# Tracing antibody replacements against a GYD domain-containing protein

The target was a GYD domain-containing protein.

Target sequence: MIVRFRYGSTNLNRLFELEDNIEAAIKAAHAGEFDGDEIATDGSDGFLYMFGPSADRLFEVVIPVLKTVDFMRGAEVTRKYGPMGKEVQETTTVLPDK

Starting antibody Fv (heavy chain H: and light chain L:, each numbered sequentially): VH: QVQLQQSGGGSVKPGGSLKLSCSASGFTISDYVMSWVRQTPEKRLEWVASMDLQGDENYPDTVKGRFTISRDTVKNIVYLQMSSLRSEDTAMYYCVRLEGYVMYWGQGTTVTVSS VL: DVLLTQTPLSLPVSLGEQASISCRSSQSVTRRKTNKYVEWYLQKPGQSPKLLIYKASNRESGVPDRFSGSGSGTDFTLKISRVEAEDLGIYYCFQTLQVPRTFGGGTKLEIK

Predicted structure:
């Protein structure tokens, strides 16, 4: 599962707190692994990477955590049903702006 | 084209004040992280002020409380207000726009603090 | 604040030689073993600094493959496999893990 978002800050502390909360939620649910971030130097475009046996289960576990912060409003959450780096079935959900 | 035109530098005595200006063209300053970076005579680079998209400011401890970044979104100008200046603040001051991993630098403005 | 210490401060080389520049941080700039918040910049004479390497090892678009970055934790290295005249200038490492963002002290690459 891949989360694409706009962060808008060079201070990554809020991003890192969110990542730690996502990782804890995934581990507690035994839903997979959190695989880290890709964030531009200007803190604009960011990606969160995670994987597990069920993309839908990751989605159920992770979406409530994403909704705890304002910078995930409008984020694109892509569930990939297969191996990372290959062409697979996917669905994208856009988080609410409000 | 992205252009950053700087002004407002000069010589001042310790304890003095200066306000640097950075006039931007080719983009809207509120859409980007805008920063001030200084290069000392020894060629050290120091990040001295940054303003992110939400308008949040950050400063290193060396200038915190003495330097303030601000912007005028109507005139498309970024400012650095410097007060309580010290000889250690002597440097070339650059206005910098961040876009992704890329920095766009102004031409630089010299600030000299000496008695 | 994260202190970055670069060595050497001055690096004289002959054209075609390999150059190696070290950057050490006062604390780890790596998360989850693989997320590395280090960049390398080159400031050519009379120019502003330009990005060479991001995330410790990724070359920016248009940067020749003779440039390579490596490292983890607190120790990072930039290598130039065959130095060319256009590579002369001052090299800086830069950390993006925390604010204030900080540069290394610089390494001047110059011809013998």
């Amino acid at each position: 599962m891949i989360v694409r978002f706009r962060y808008g800050s060079t201070n990554l502390n809020r991003l890192f707190e969110l990542e730690d909360n996502i990782e804890a939620a995934i581990k507690a649910a035994h839903a997979g692994e959190f695989d880290g971030d890709e964030i531009a130097t200007d803190g604009s475009d960011g990606f969160l990477y995670m994987f597990g046996p069920s993309a839908d289960r990751l989605f159920e576990v992770v979406i409530p955590v994403l909704k705890t912060v304002d910078f995930m409003r409008g984020a694109e959450v892509t569930r990939k049903y297969g191996p990372m780096g290959k062409e697979v079935q996917e669905t994208t959900t856009v988080l609410p702006d409000k | 084209q992205v252009q950053l035109q700087q002004s407002g530098g000069g010589s001042v005595k310790p304890g003095g004040s200066l306000k640097l200006s950075c006039s931007a063209s080719g983009f809207t300053i509120s859409d980007y992280v805008m920063s001030w970076v200084r290069q000392t005579p020894e060629k050290r680079l120091e990040w001295v002020a940054s303003m992110d998209l939400q308008g949040d400011e950050n400063y290193p401890d060396t200038v915190k409380g003495r330097f303030t970044i601000s912007r005028d979104t109507v005139k498309n100008i970024v400012y650095l207000q410097m007060s309580s200046l010290r000889s250690e603040d002597t440097a070339m001051y650059y206005c910098v726009r961040l876009e992704g991993y890329v920095m766009y630098w102004g031409q630089g403005t010299t600030v000299t603090v000496s008695s | 604040d994260v202190l970055l210490t670069q060595t050497p401060l001055s690096l004289p080389v002959s054209l075609g030689e390999q150059a190696s520049i070290s950057c050490r941080s006062s604390q780890s700039v790596t998360r989850r073993k693989t997320n590395k918040y280090v960049e390398w910049y080159l400031q050519k004479p009379g120019q502003s600094p330009k990005l060479l390497i991001y995330k410790a090892s990724n070359r920016e678009s248009g940067v020749p493959d003779r440039f390579s970055g490596s490292g983890s934790g607190t120790d990072f290295t930039l290598k130039i496999s065959r130095v060319e005249a256009e590579d002369l200038g001052i090299y800086y490492c830069f950390q993006t893990l925390q604010v204030p963002r900080t540069f290394g002290g610089g390494t001047k690459l110059e011809i013998k």

All structures and binding effects were computed rather than measured.

## Trial 1

The replacements were H:asparagine 58 to tyrosine and L:valine 99 to alanine. H:Asn58 had grazed Thr10, and L:Val99 had rested against Asn11 (target residues carry no prefix).

The pair was predicted to weaken binding, so the starting design remained the reference, the best design so far. Both new side chains lay against Asn11, and the contacts left the loss unexplained.

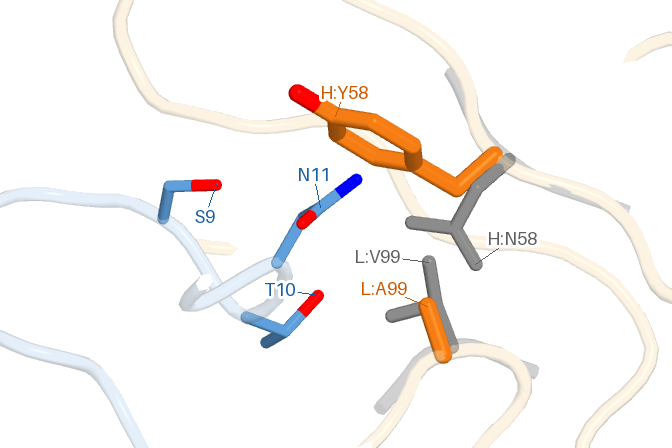
L:valine 99 to alanine and H:asparagine 58 to tyrosine near Ser9, Thr10 and Asn11, with old side chains gray, new ones orange and target residues blue. Throughout, dashed lines are the polar contacts of just the one model drawn; some don't hold up in repeat predictions, and the text doesn't count them.

## Trial 2

This trial paired H:leucine 98 to phenylalanine with L:tyrosine 37 to serine. H:Leu98 had touched Thr41 and Asp42, while L:Tyr37 had leaned on Leu12 and Phe16 and hydrogen-bonded to Asp37.

Predicted binding was on par with the reference, which stayed. H:Phe98 kept only Thr41, and L:Ser37 made no lasting contact. Gains elsewhere, including a salt bridge from L:Lys33 to Glu33, may have compensated.

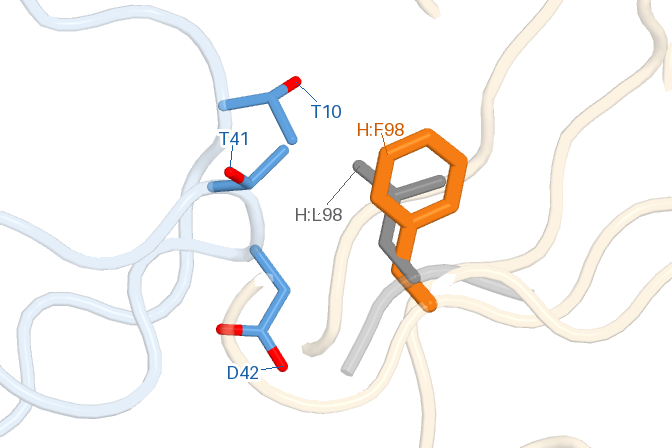
H:leucine 98 to phenylalanine beside Thr10, Thr41 and Asp42.

## Trial 3

Next came L:arginine 31 to tyrosine and L:arginine 32 to lysine, in CDR-L1. Both arginines had formed salt bridges with the helical residues Glu19 and Asp20. L:Arg31 had also touched Phe16, and L:Arg32 had reached Glu23 and Phe34.

Affinity was expected to fall sharply, and neither replacement was kept. L:Tyr31 contacted Phe16, Glu19 and Asp20 without salt bridges, whereas L:Lys32 still paired with Asp20 and Glu23. Removing a positive charge beside this acidic helix seemed the likelier cost.

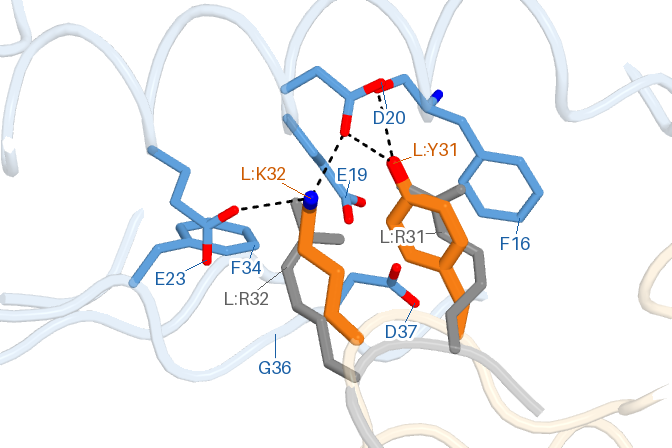
L:arginine 31 to tyrosine and L:arginine 32 to lysine near Phe16, Glu19, Asp20 and Glu23.

## Trial 4

H:glutamine 54 to asparagine accompanied L:arginine 101 to tryptophan. H:Gln54 had brushed Tyr7, Gly8 and Ser9. L:Arg101, in CDR-L3, had hydrogen-bonded to the backbones of Thr10 and Thr41.

This variant was a keeper, predicted to bind better, and became the reference. L:Trp101 lay against both threonines, H:Asn54 stayed peripheral, and H:Leu53 and H:Tyr101 gained contact with Ser44 and Ile39, respectively. The broad indole ring plausibly suited the threonines' methyl groups, although neither replacement was tested alone.

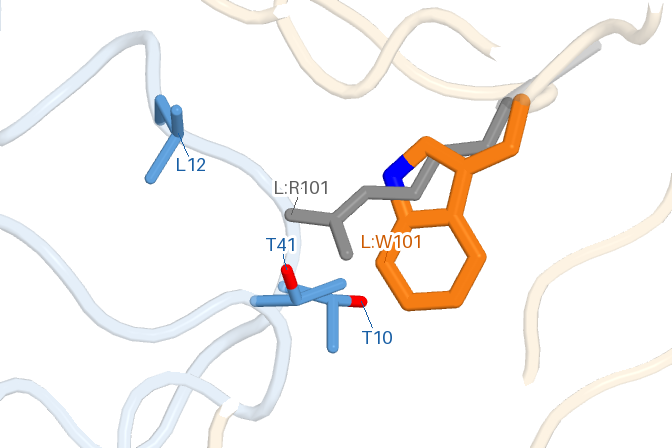
L:arginine 101 to tryptophan beside Thr10, Leu12 and Thr41.

## Trial 5

The replacements were H:aspartate 52 to glutamine and L:arginine 31 to valine. H:Asp52, in CDR-H2, had hydrogen-bonded to Ser9 and Thr10, and L:Arg31 had engaged Phe16, Glu19 and Asp20.

In the model, the binder appeared to hold much less tightly, and the reference stood. H:Gln52 bonded only to Thr10, and L:Val31 retained only Phe16. Lost hydrogen bonds and lost charge pairing probably both contributed.

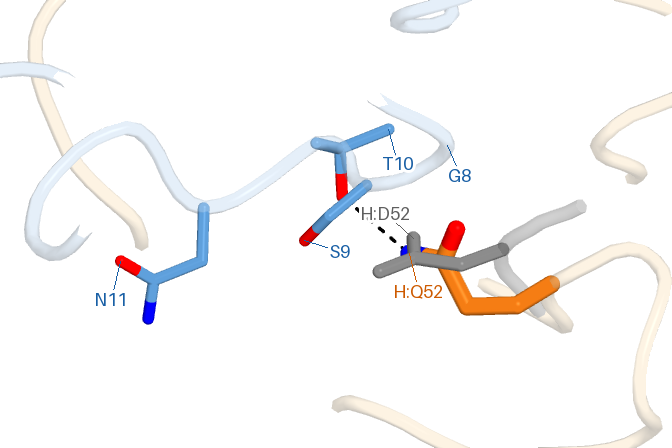
H:aspartate 52 to glutamine near Gly8, Ser9, Thr10 and Asn11.

## Trial 6

This trial combined L:arginine 31 to glutamate with L:asparagine 35 to leucine. L:Arg31 had paired with Glu19 and Asp20, while L:Asn35 had rested on Gly36 and Asp37, bonding to the latter's backbone.

Together they greatly weakened predicted binding and were discarded. L:Glu31 found no stable contact, probably repelled by the acidic helix. L:Leu35 touched Asp37 and Glu38, but its hydrocarbon side chain could not supply the hydrogen bond.

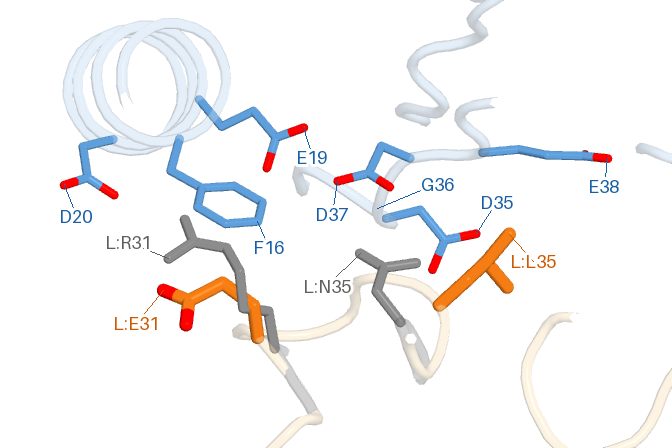
L:arginine 31 to glutamate and L:asparagine 35 to leucine near Glu19, Asp20, Asp37 and Glu38.

## Trial 7

H:glycine 100 to methionine came with L:lysine 55 to asparagine. H:Gly100, in CDR-H3, had made backbone hydrogen bonds with Thr41 and Asp42. L:Lys55, in CDR-L2, had formed a salt bridge with Glu38.

The binder was predicted to be far looser than the reference and was set aside. H:Met100 preserved the backbone bonds and reached Ala40 and Asp45, but L:Asn55 disengaged. The missing salt bridge was a plausible cause, as was giving up glycine's backbone freedom.

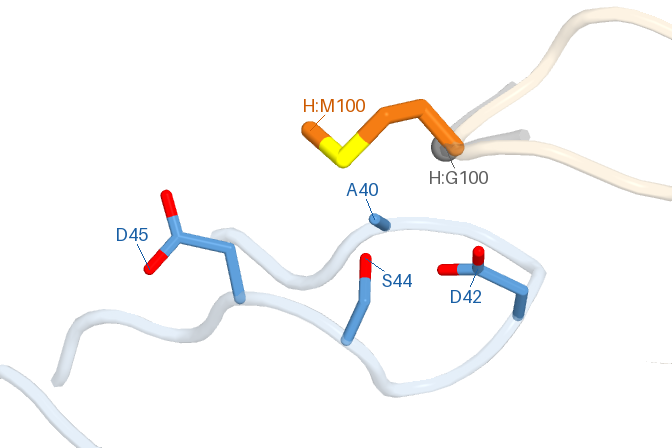
H:glycine 100 to methionine near Ala40, Asp42, Ser44 and Asp45.

## Trial 8

Next were H:leucine 53 to glutamate and L:threonine 96 to proline. H:Leu53 had sat against Gly8 and Ser44, and L:Thr96 against Thr41.

Affinity was expected to drop steeply, so the reference stayed. The variant could not be placed reliably on the target, leaving its contacts unknown. Added negative charge near an acidic surface, or proline distorting CDR-L3, remained conjectures.

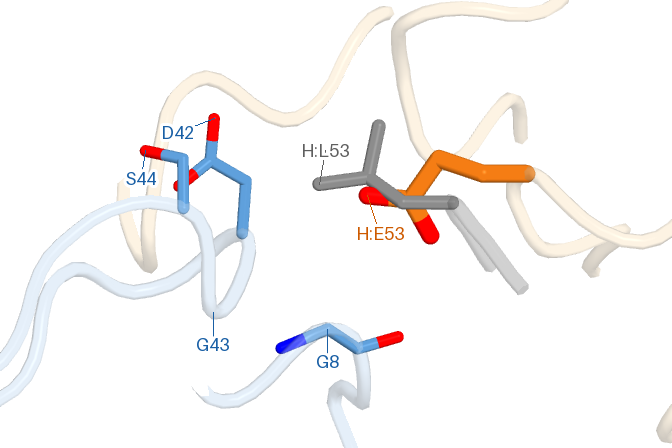
H:leucine 53 to glutamate, overlaid on the reference's pose, near Gly8, Asp42, Gly43 and Ser44.

## Trial 9

The replacements were H:glycine 100 to lysine and L:tyrosine 37 to glutamate. H:Gly100 had bonded to Thr41 and Asp42, and L:Tyr37 had contacted Leu12, Phe16 and Asp37.

This variant was dropped, with worse predicted binding. H:Lys100 kept the backbone bonds and touched Ala40, while L:Glu37 put a negative charge close to Asp37. Since serine had been tolerated there in trial 2, repulsion seemed likelier than loss of the ring, though the lysine may also have contributed.

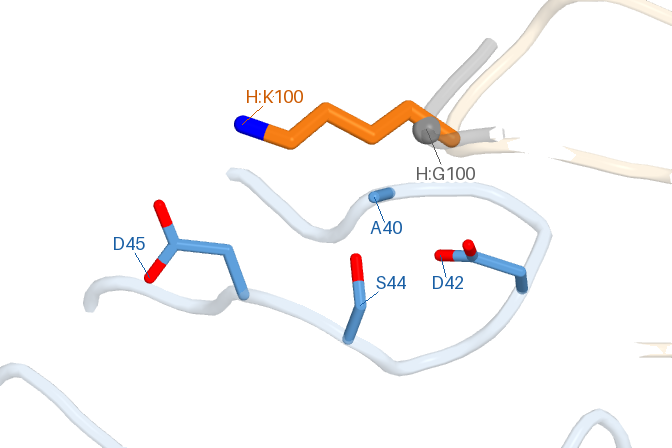
H:glycine 100 to lysine near Ala40, Asp42, Ser44 and Asp45.

## Trial 10

This trial paired H:leucine 98 to isoleucine with L:asparagine 35 to serine. H:Leu98 had lain against Thr41 and Asp42, and L:Asn35 against Gly36 and Asp37.

The modelled binder appeared to hold more tightly and became the reference. H:Ile98 kept the same partners, and L:Ser35 retained just the hydrogen bond to Asp37's backbone. A better fit of either side chain was possible, but no new contact explained the gain.

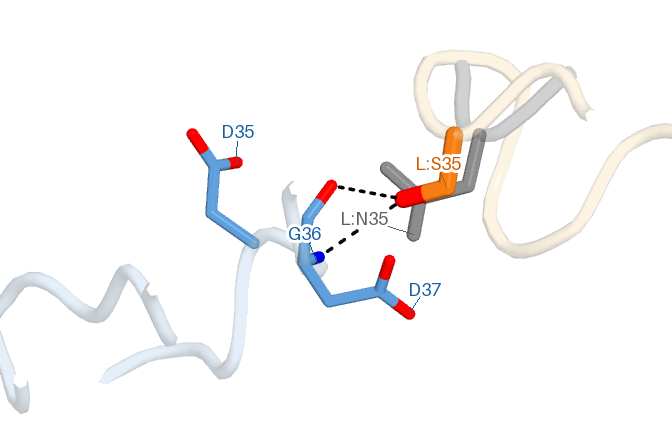
L:asparagine 35 to serine beside Asp35, Gly36 and Asp37.

## Trial 11

L:arginine 32 to glycine accompanied L:serine 35 to tyrosine. L:Arg32 had paired with Glu19, Asp20 and Glu23 and touched Phe34. L:Ser35 had bonded to Asp37's backbone.

The replacements were predicted to weaken binding severely and were not kept. L:Gly32 only skimmed Asp35 and Gly36, while L:Tyr35 leaned on Asp37 and Glu38 and bonded to Ile39's backbone. The lost salt bridges probably outweighed anything the tyrosine added.

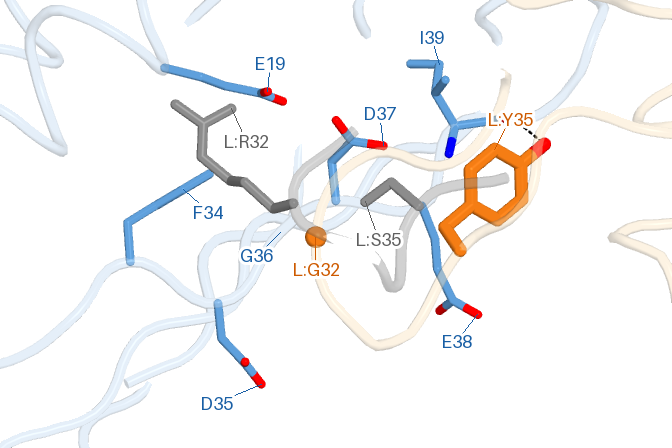
L:arginine 32 to glycine and L:serine 35 to tyrosine near Glu19, Phe34, Asp37, Glu38 and Ile39.

## Trial 12

Here H:glycine 100 to tyrosine joined L:serine 35 to tyrosine. The glycine had bonded to Thr41 and Asp42, and the serine to Asp37.

Predicted binding was looser than that of the reference, which stayed. H:Tyr100 kept the backbone bonds and met Ala40. L:Tyr35 touched Glu38 without bonding to Asp37, and L:Arg32 lost Glu19. Extra bulk at either position may have disturbed the fit.

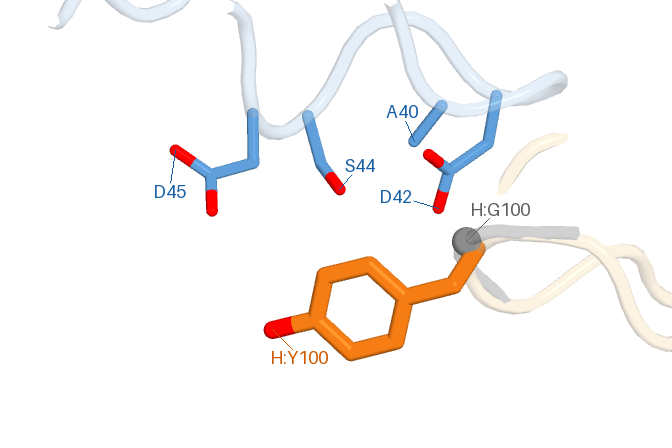
H:glycine 100 to tyrosine near Ala40, Asp42, Ser44 and Asp45.

## Trial 13

The replacements were L:arginine 32 to lysine and L:valine 99 to leucine. L:Arg32 had engaged Glu19, Asp20, Glu23 and Phe34, while L:Val99 by now only grazed Thr10 and Asn11.

Affinity was expected to increase, and this variant became the reference. L:Lys32 gave up Glu19 but kept the other partners and added Gly36. L:Leu99 settled against Asn11, and L:Thr34 gained a backbone bond with Asp35. Retained charge and leucine's longer reach may have worked together. The result also pointed to L:Tyr31 as the problem in trial 3.

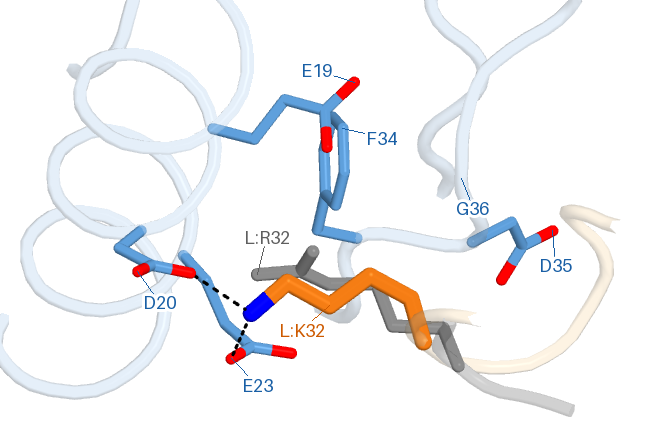
L:arginine 32 to lysine near Glu19, Asp20, Glu23, Phe34 and Gly36.

## Trial 14

This trial combined H:glutamate 57 to leucine with H:asparagine 58 to aspartate, in CDR-H2. H:Glu57 had lacked a lasting partner, and H:Asn58 had brushed Thr10.

The variant brought no predicted gain or loss and was not adopted. Both positions stayed peripheral, probably explaining the tolerance. Nearby, H:Asn54 gained contact with Gly8 while H:Asp52 lost Ser9.

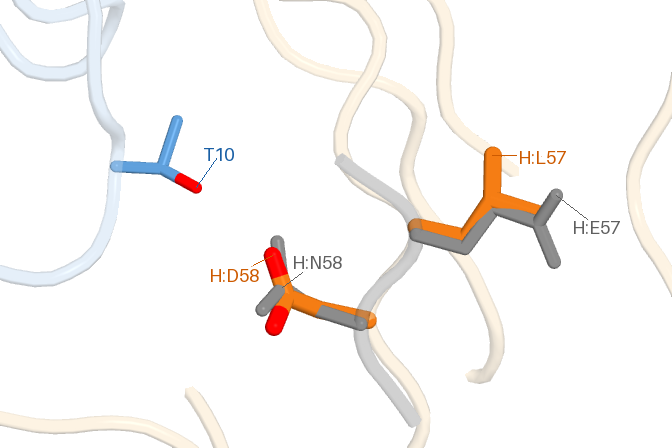
H:glutamate 57 to leucine and H:asparagine 58 to aspartate near Thr10.

## Trial 15

Next came L:lysine 33 to arginine and L:valine 38 to leucine. L:Lys33 had formed a salt bridge with Glu33 and a backbone bond with Asp35. L:Val38 had made no persistent contact.

The modelled binder appeared to hold about as tightly, so the reference stood. L:Arg33 added a salt bridge with Asp35 and touched Phe51, L:Leu38 remained uninvolved, and H:Asp52 lost its bond to Ser9. Either positive side chain seemed adequate beside this acidic strand.

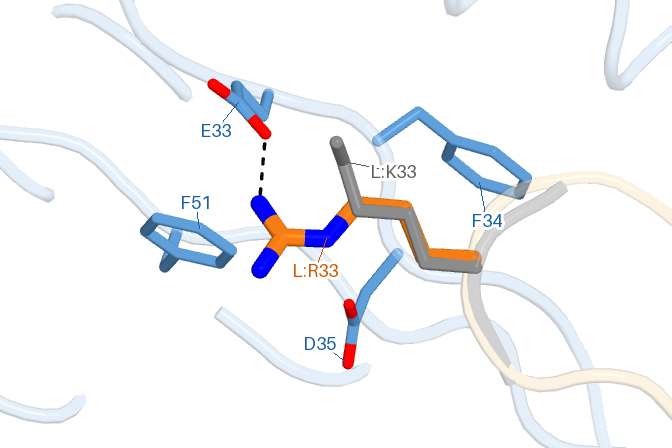
L:lysine 33 to arginine near Glu33, Phe34, Asp35 and Phe51.

## Trial 16

H:asparagine 58 to aspartate was paired with L:lysine 33 to arginine. The asparagine had skimmed Thr10, and the lysine had engaged Glu33 and Asp35.

The pair left predicted binding essentially unchanged and was not kept. H:Asp58 stayed marginal, and L:Arg33 moved the salt bridge from Glu33 to Asp35, plausibly an even exchange.

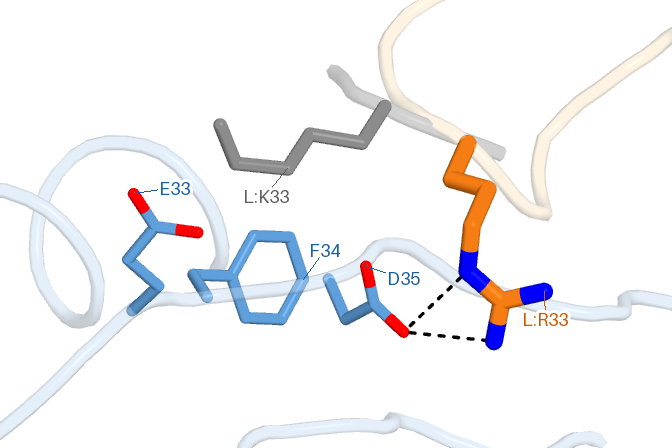
L:lysine 33 to arginine beside Glu33, Phe34 and Asp35.

## The resulting design

The best design came from trial 13 and was predicted to bind far better than the start, with a confidently modelled interface. It carried H:Asn54, H:Ile98, L:Lys32, L:Ser35, L:Leu99 and L:Trp101.

Final sequence: VH: QVQLQQSGGGSVKPGGSLKLSCSASGFTISDYVMSWVRQTPEKRLEWVASMDLNGDENYPDTVKGRFTISRDTVKNIVYLQMSSLRSEDTAMYYCVRIEGYVMYWGQGTTVTVSS VL: DVLLTQTPLSLPVSLGEQASISCRSSQSVTRKKTSKYVEWYLQKPGQSPKLLIYKASNRESGVPDRFSGSGSGTDFTLKISRVEAEDLGIYYCFQTLQLPWTFGGGTKLEIK

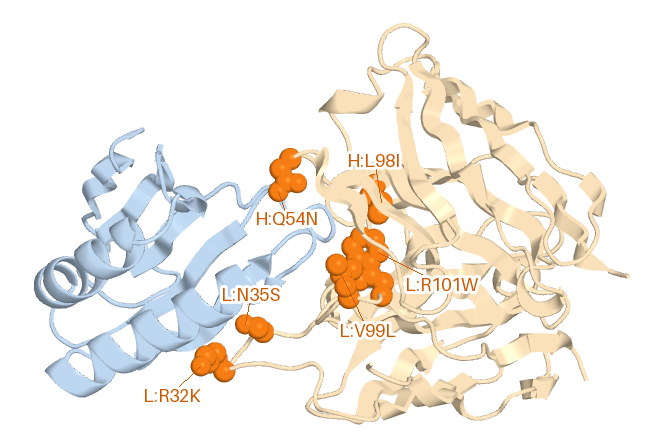
The whole final complex, with the target pale blue, the binder pale orange and side chains differing from the start as orange spheres.

## What the target wants

The predictions favored positive charge facing the target's acidic helix and strand: L:Arg31 at Glu19 and Asp20, lysine or arginine at L:32 and L:33, and L:Lys55 at Glu38. Small, polar L:Ser35 suited the Asp37 backbone.

At the target's loops, they favored hydrogen bonds from H:Asp52 to Ser9 and Thr10, and from the H:Gly100 backbone to Thr41 and Asp42. Around these, H:Ile98, L:Leu99 and L:Trp101 supplied nonpolar surface.

Because replacements came in pairs, individual preferences remained inferences. With that caution, the predictions argued against removing positive charge at L:31, L:32 or L:55, adding acids at L:31, L:37 or H:53, placing bulky side chains at H:100 or L:35, and introducing proline at L:96.